User: The target is an Apea-like HEPN domain-containing protein from Pseudomonadota, possibly just one domain of it, and the binder is a 64-residue minibinder.

Target: MVTFSNFRTLDPETADLAHELVENAGRQRSSFMSFISLWMGFNGWMESVTGADHDAAMITAIAENRRATDAYERLMHDDDFQRRVLAFSQLWPVLNVRDVRQKLGRDAFWAQERDELFDRCRREGVKMQPLGWTQGDVPTWPQLLRVIYCVRCNLFHGAKSPQHGRDRDLVRRSDRILRLFIERSGCFEWTD

Starting binder: MRRRRLSSRKRIGYLALEYILDKHPDLDLTEAEIEEMIEAAKGFGFDEEEIKYYEKRLRKFLKD

Here is the predicted structure of the unmutated complex.
């Protein structure tokens, strides 16, 4: 159950910190450090409004929330936001790096071309986001949110992989899109 | 110990670094990544003693 008023009404100190983390993200030169700060602020908001005690439960609750979905859909009517989300989706699907290493071994990223790697990952049940992604589709809110979370889970893994440039680009785009969502939806100010 | 008198900026720096260490127990860092994190820590206002402490912790995750 999502209760948006919890963020400011029941836990104002957490709300102040979340705002400070989002503001501080804009001051970082590194996309990695910006995204970490931004995610920490967003995660604090999700924890407050969902009452969930771990990230997967928070993500599920927000991905399935009607108001968050409606806010995303309104933003997708803005040409700039839509263009950024569509460009980001050209890099999808995103493999869960830890799961690749666990199921296929540390050498998997070097052993074959990207298409063959994806085929192996599908056969072995390696986690990836979005599930069943088709290039050219319009991303949904649950797909976008789960991909951004997958990018967060992949931080500081596989810096020497052949995927390094793509991984840097994924972080940069996740940071920008999540920031725009927070700022333009006004989700930290939502009430019930 | 200086936590009791931290500036807002330094407090955020401690939170970010502890978040990384807590949420990523299987970190796989390169030398370049450690250097970037140390430069970020300087930007948060960490002094030389604090930087040495966090570098020591980060180097436990350095990949051979």
């Amino acid at each position: 159950m999502v209760t948006f008023s919890n963020f400011r009404t029941l836990d104002p100190e957490t709300a102040d910190l979340a705002h400070e983390l989002v503001e501080n993200a804009g001051r970082q030169r590194s996309s990695f450090m910006s995204f970490i700060s931004l995610w920490m602020g967003f995660n604090g908001w999700m924890e407050s409004v969902t009452g969930a005690d771990h990230d997967a439960a928070m993500i599920t609750a927000i991905a399935e929330n009607r108001r968050a979905t409606d806010a995303y859909e309104r933003l997708m009517h803005d040409d700039d936001f839509q263009r950024r989300v569509l460009a980001f989706s050209q890099l999808w699907p995103v493999l869960n790096v830890r799961d690749v290493r666990q199921k296929l071994g540390r050498d998997a990223f070097w052993a074959q071309e990207r298409d063959e790697l994806f085929d192996r990952c599908r056969r072995e049940g390696v986690k990836m986001q979005p599930l069943g992604w088709t290039q050219g589709d319009v991303p949904t809110w649950p797909q976008l949110l789960r991909v951004i979370y997958c990018v967060r889970c992949n931080l500081f893994h596989g810096a020497k992989s052949p995927q390094h440039g793509r991984d840097r680009d994924l972080v940069r785009r996740s940071d920008r899109i999540l920031r725009l969502f927070i700022e333009r939806s006004g989700c930290f100010e939502w009430t019930d | 110990m200086r936590r009791r008198r931290l500036s807002s900026r330094k407090r955020i720096g401690y939170l970010a670094l502890e978040y990384i260490l807590d949420k990523h127990p299987d970190l796989d860092l390169t030398e370049a990544e450690i250097e970037e994190m140390i430069e970020a820590a300087k930007g948060f206002g960490f002094d030389e003693e604090e930087i040495k402490y966090y570098e020591k912790r980060l180097r436990k995750f350095l990949k051979d």

What is the site like?

Expert: Hydrophobic target residues, including L21, M33, I36, M40 and the loop residue F156, are bordered by charged ones such as E20, R101 and R106. The binder covers them with its first two helices and the connecting loop. All structures and outcomes here are computed predictions, with no binding measurements behind them. In each trial, substitutions are made in the parent, the best design so far.

User: What does A16->I do in the binder's first helix?

Expert: The modelled interaction gets much stronger. Alanine only grazes the target's M33 and M40, whereas isoleucine rests against S37 and M40, and the binder's I12 now reaches target L21. The larger hydrophobic side chain probably fills spare room. This becomes the parent.

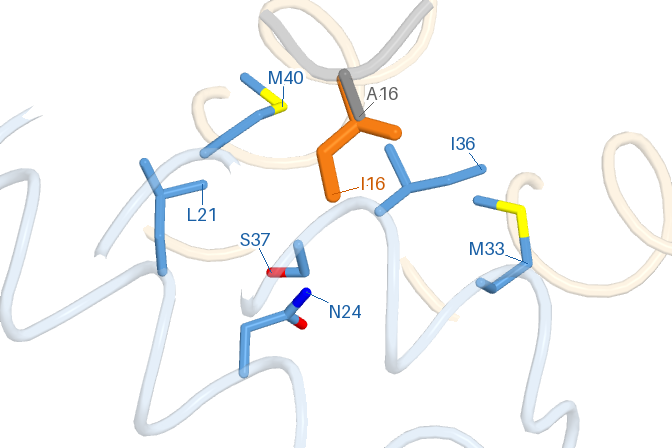
A16->I near target S37 and M40, with the old side chain gray, the new one orange and target residues blue. Here and below, any dashes link polar atoms that lie close in one sampled model; the text counts only contacts that most of the models share.

User: Next come S8->N, I20->F and M37->D together.

Expert: That variant is expected to be a much weaker binder. The binder's F20 touches target I36 and F156 as isoleucine did, and position 8 remains marginal. Aspartate at 37, however, loses methionine's contacts with target F32 and M33, and the binder shifts. A charge facing that hydrophobic patch is a plausible cause, though it is not isolated.

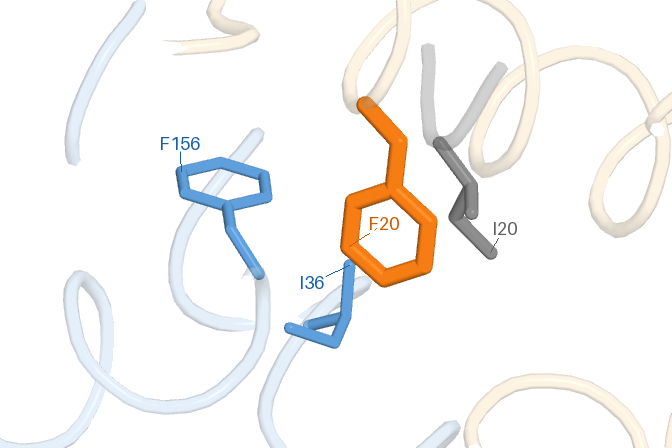
I20->F beside target I36 and F156.

User: What about Y19->I, L29->I and E36->R?

Expert: The modelled interaction gets far weaker, and no reliable placement emerges. In the parent, Y19 lies against target I36 and M40, L29 against F156, and E36 bonds to S30 and R168. Arginine at 36 could repel the target's R168, but the other substitutions may also contribute.

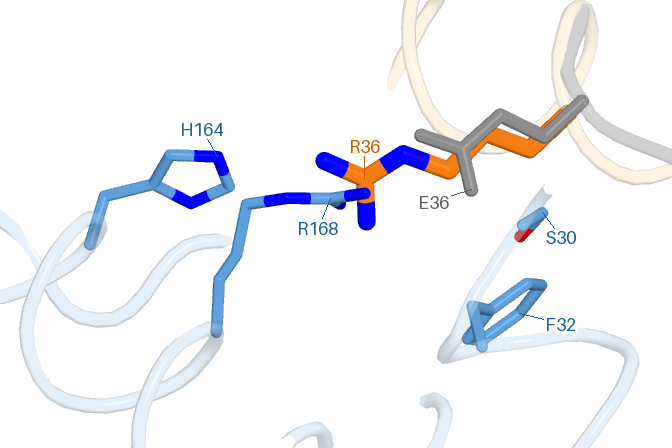
E36->R near target S30 and R168, with the variant overlaid on the parent's pose.

User: And I12->R alone, in the first helix?

Expert: A much weaker binder is expected. Arginine forms a salt bridge with target E20, but gives up isoleucine's contacts with L21 and N24 and sits near the positive R27. The new ion pair apparently cannot make up for lost hydrophobic packing and a nearby like charge.

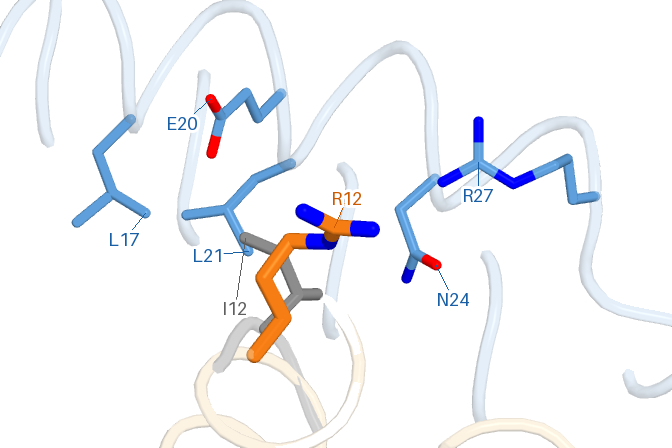
I12->R among target E20, L21, N24 and R27.

User: How do R9->F and K63->R fare?

Expert: The modelled interaction is about the same. Phenylalanine keeps position 9 against target R27 while removing a like charge, and arginine at 63, near the binder's tail, only brushes target G158 and A159. Relieving that repulsion brings no evident gain here, so the parent stays.

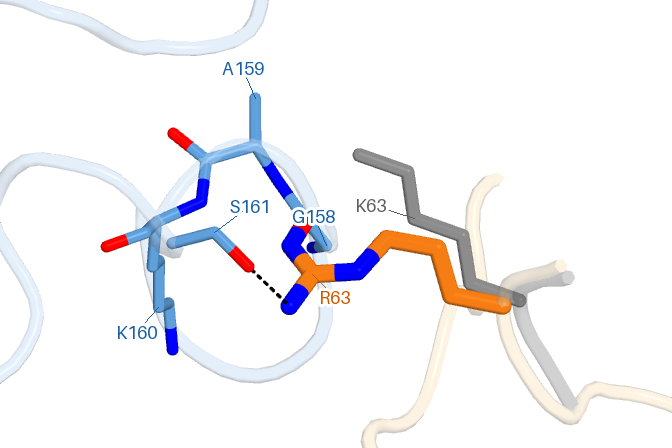
K63->R near target G158 and A159.

User: What happens with D28->E in the loop and A32->E in the second helix?

Expert: This design is expected to be a stronger binder. E28 keeps the salt bridges to target R101 and R106, and its backbone hydrogen bonds now include H157 alongside F156 and G158. Where alanine had no lasting contact, E32 hydrogen bonds to target H164 and pairs with R168. Acidic groups seem to suit this positive region, although the credit cannot be divided. Both are carried forward.

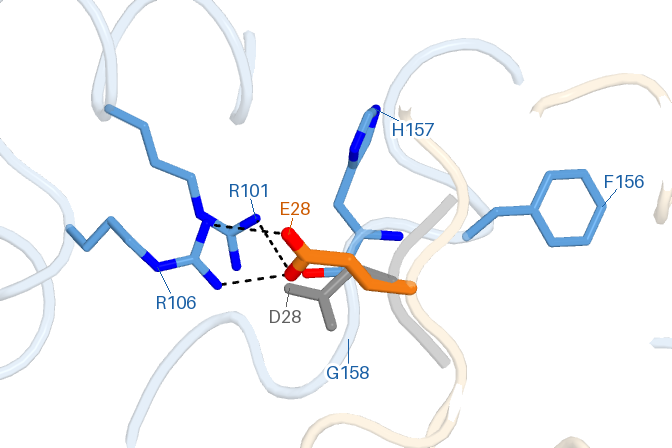
D28->E with target R101, R106 and F156 to G158.

User: What of I12->L with F44->N?

Expert: Predicted binding is essentially unchanged. Leucine preserves the packing against target L21 and N24 and also touches E20. Asparagine at 44 trades a contact with target Q28 for a hydrogen bond to N24. Position 12 thus seems to accept a similar hydrophobic residue, but neither substitution is kept.

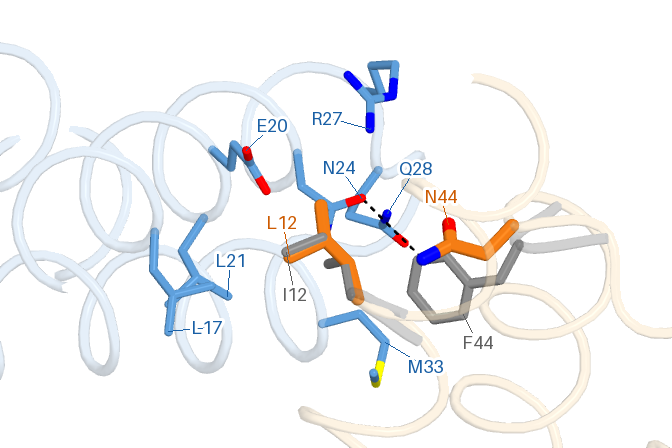
I12->L and F44->N near target L21, N24 and Q28.

User: Suppose F44->N comes with L27->P and M37->I.

Expert: Then the modelled interaction gets much weaker, and the binder adopts a different pose. Position 27 moves from target F156 to F32, while I37 and N44 hold no stable contact. Since N44 was tolerated in the previous trial, suspicion falls on proline constraining the loop or on the shorter, branched residue at 37.

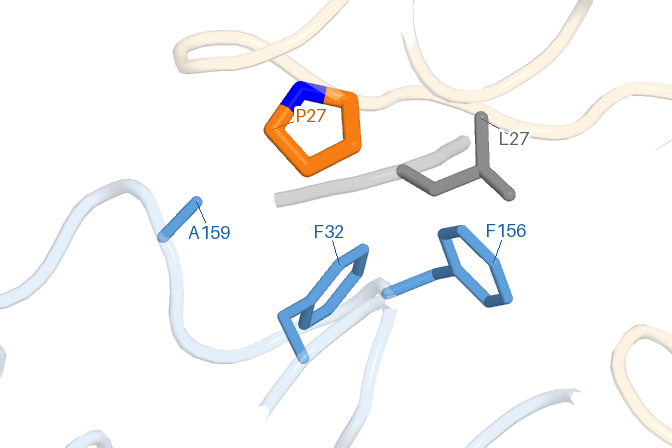
L27->P near target F32 and F156, with the parent overlaid on the variant's pose.

User: What do I20->M and A40->N give?

Expert: They give what is expected to be a far weaker binder. M20 still touches target F156 but loses I36. N40 stays against target M33 and adds a hydrogen bond to Q28, yet the binder's I16 loses L21 and S37, and its M37 loses M33. The polar gain may come at the expense of close packing nearby.

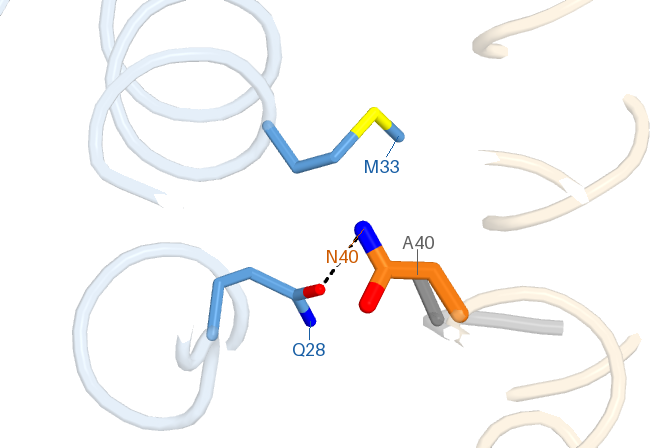
A40->N beside target Q28 and M33.

User: How about I12->T, L27->E and E28->V?

Expert: The modelled interaction gets weaker. Valine cannot form the salt bridges with target R101 and R106, and retains backbone bonding only to F156. Threonine at 12 loses target L21, while E27 still touches F156, now with a charged side chain. Any of these could contribute.

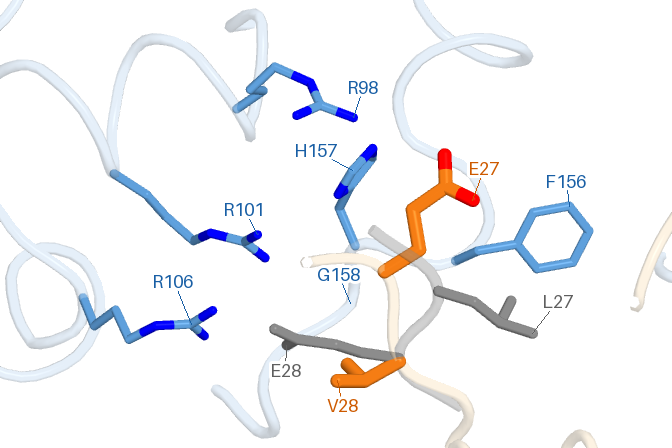
E28->V and L27->E near target R101, R106 and F156.

User: And R5->L, Y19->L and K63->L?

Expert: This combination is expected to be a weaker binder. Leucine at 19 keeps target M40 but loses the I36 contact that tyrosine made. Position 5 has no persistent contact either way, and L63 picks up target A159 and a backbone hydrogen bond to K160. The smaller residue at 19 is a reasonable suspect, though the binder's L29 also loses target F156.

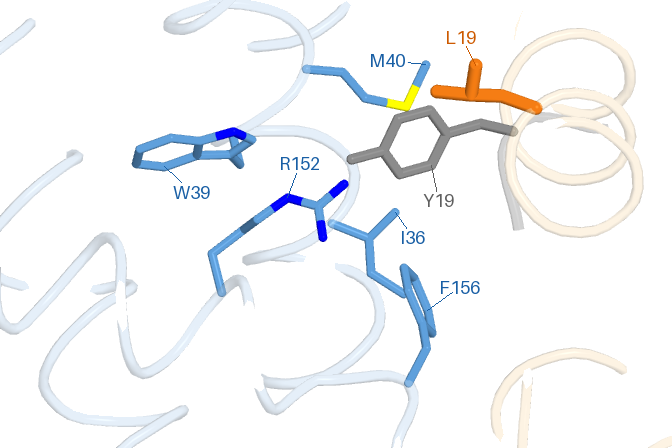
Y19->L near target I36 and M40.

User: What does E33->M do in the second helix?

Expert: It leaves the modelled interaction about where it was. Methionine lies against target F32 just as glutamate did, while the binder's L29 loses F156. The charge at 33 appears dispensable, but the parent is retained.

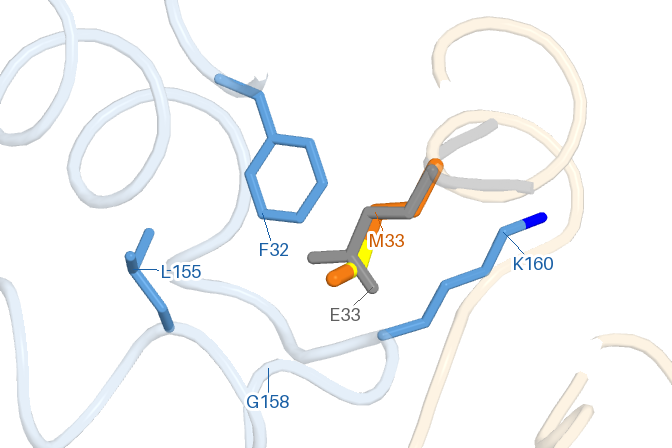
E33->M beside target F32.

User: What follows from I20->L, D26->T and E36->M?

Expert: The modelled interaction gets weaker. L20 keeps target I36 and F156, and T26 exchanges a salt bridge with R98 for hydrogen bonds to H157. M36 extends its packing to target M33 and F156 but loses the bonds to S30 and R168, and the binder's E32 also lets go of H164 and R168. Extra hydrophobic contact may not replace that polar network.

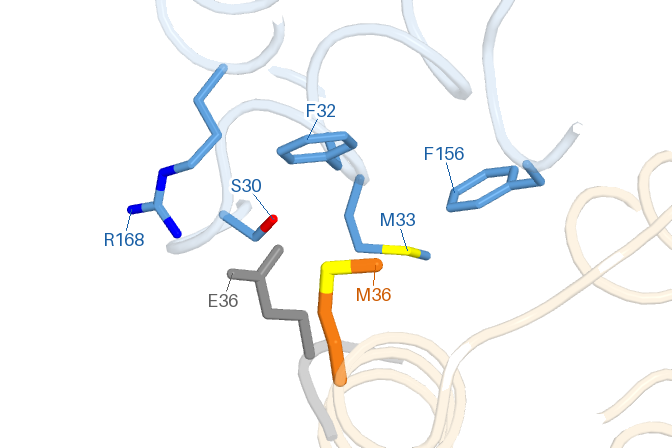
E36->M among target S30, F32, M33, F156 and R168.

User: What about Y19->W, D26->H and F44->T?

Expert: A stronger binder is expected. Tryptophan keeps tyrosine's contacts with target I36 and M40 and also reaches W39, R152 and F156. Nearby, the binder's H24 gains a hydrogen bond to R152. H26 gives up the salt bridge to target R98, T44 loses Q28, and both make only faint contact. The larger ring at 19 is therefore the likeliest source of the gain, though it is not tested alone. All three enter the parent.

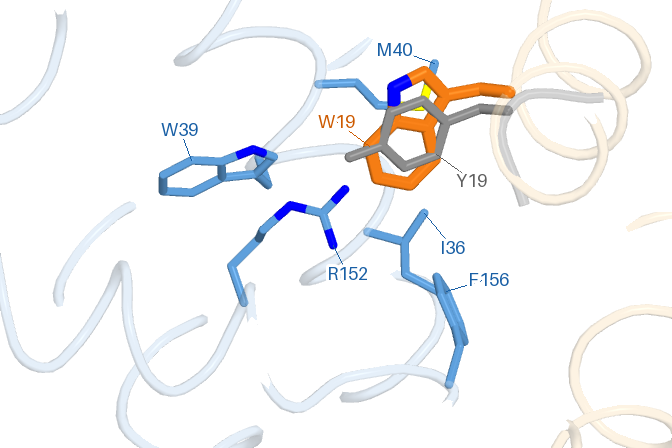
Y19->W among target I36, W39, M40, R152 and F156.

User: How do I12->E and E33->G turn out?

Expert: The modelled interaction gets much weaker, with no dependable pose. Glutamate at 12 would put a negative charge where isoleucine met target E20, L21 and N24. Glycine at 33 removes the side chain touching target F32 and could destabilize the helix. These possible causes cannot be separated.

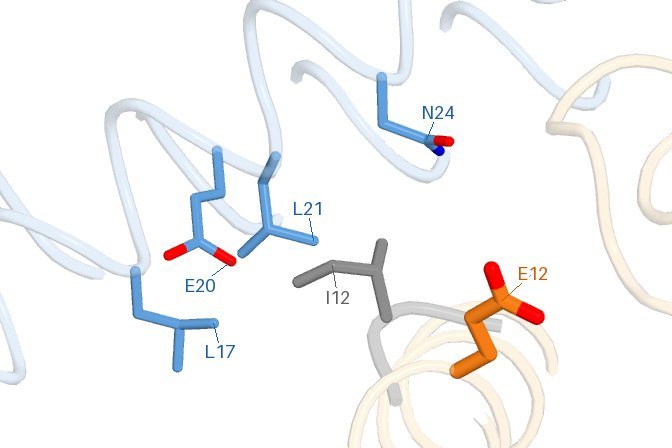
I12->E near target E20, L21 and N24, with the variant overlaid on the parent's pose.

User: And R11->K with I20->M?

Expert: The pair is expected to make a weaker binder. Lysine keeps the positive charge but not arginine's salt bridge to target E20, perhaps because it is shorter. M20 touches target F156 as isoleucine did, while the binder's M37 loses that contact. Either substitution could be responsible.

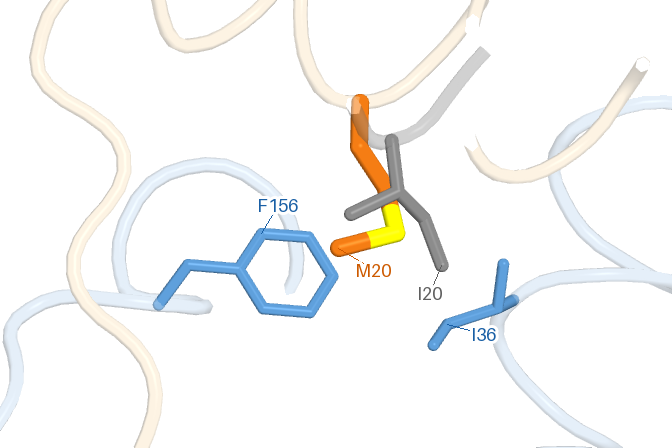
I20->M near target I36 and F156.

User: What does R2->K do?

Expert: The modelled interaction hardly changes. Neither side chain at this position near the binder's N-terminus settles against the target, and the parent stays.

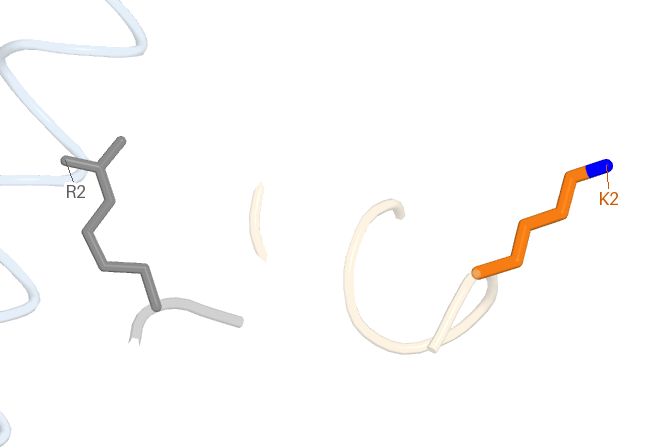
R2->K with the parent overlaid on the variant's pose, and no target residue close enough to draw.

User: Which design is best overall?

Expert: The one carrying A16->I, Y19->W, D26->H, D28->E, A32->E and F44->T. It is expected to be a much stronger binder than the starting design, and its interface is predicted with confidence.

Final binder: MRRRRLSSRKRIGYLILEWILDKHPHLELTEEEIEEMIEAAKGTGFDEEEIKYYEKRLRKFLKD

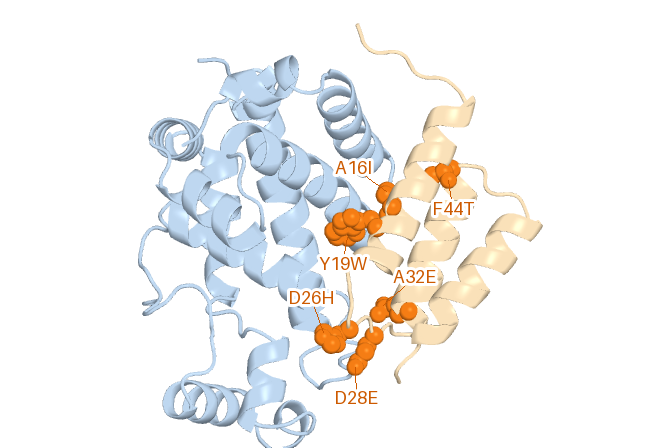
The final complex, with the target pale blue, the binder pale orange and side chains that differ from the start as orange spheres.

User: So what does this target want from a binder?

Expert: The predictions favor a hydrophobic face on the binder's first helix: isoleucine or leucine at 12 against target L21, isoleucine at 16 against S37 and M40, and a large aromatic at 19 reaching I36, W39 and F156. The binder's I20, L27, L29 and M37 gather around target F156, with M37 also covering F32 and M33.

Around that core, they favor complementary polar groups: arginine at 11 for target E20, an acid at 28 for R101 and R106, and glutamates at 32 and 36 for H164, S30 and R168. Binder positions 2 and 44 seem more forgiving.

They disfavor charged or small polar residues at 12, smaller side chains at 19, replacing I20 or M37, and losing the acids at 28 or 36. Apart from arginine at 12, these warnings rest on combined substitutions and are less certain. Above all, the predictions suggest avoiding a new salt bridge or hydrogen bond that costs hydrophobic packing in the core.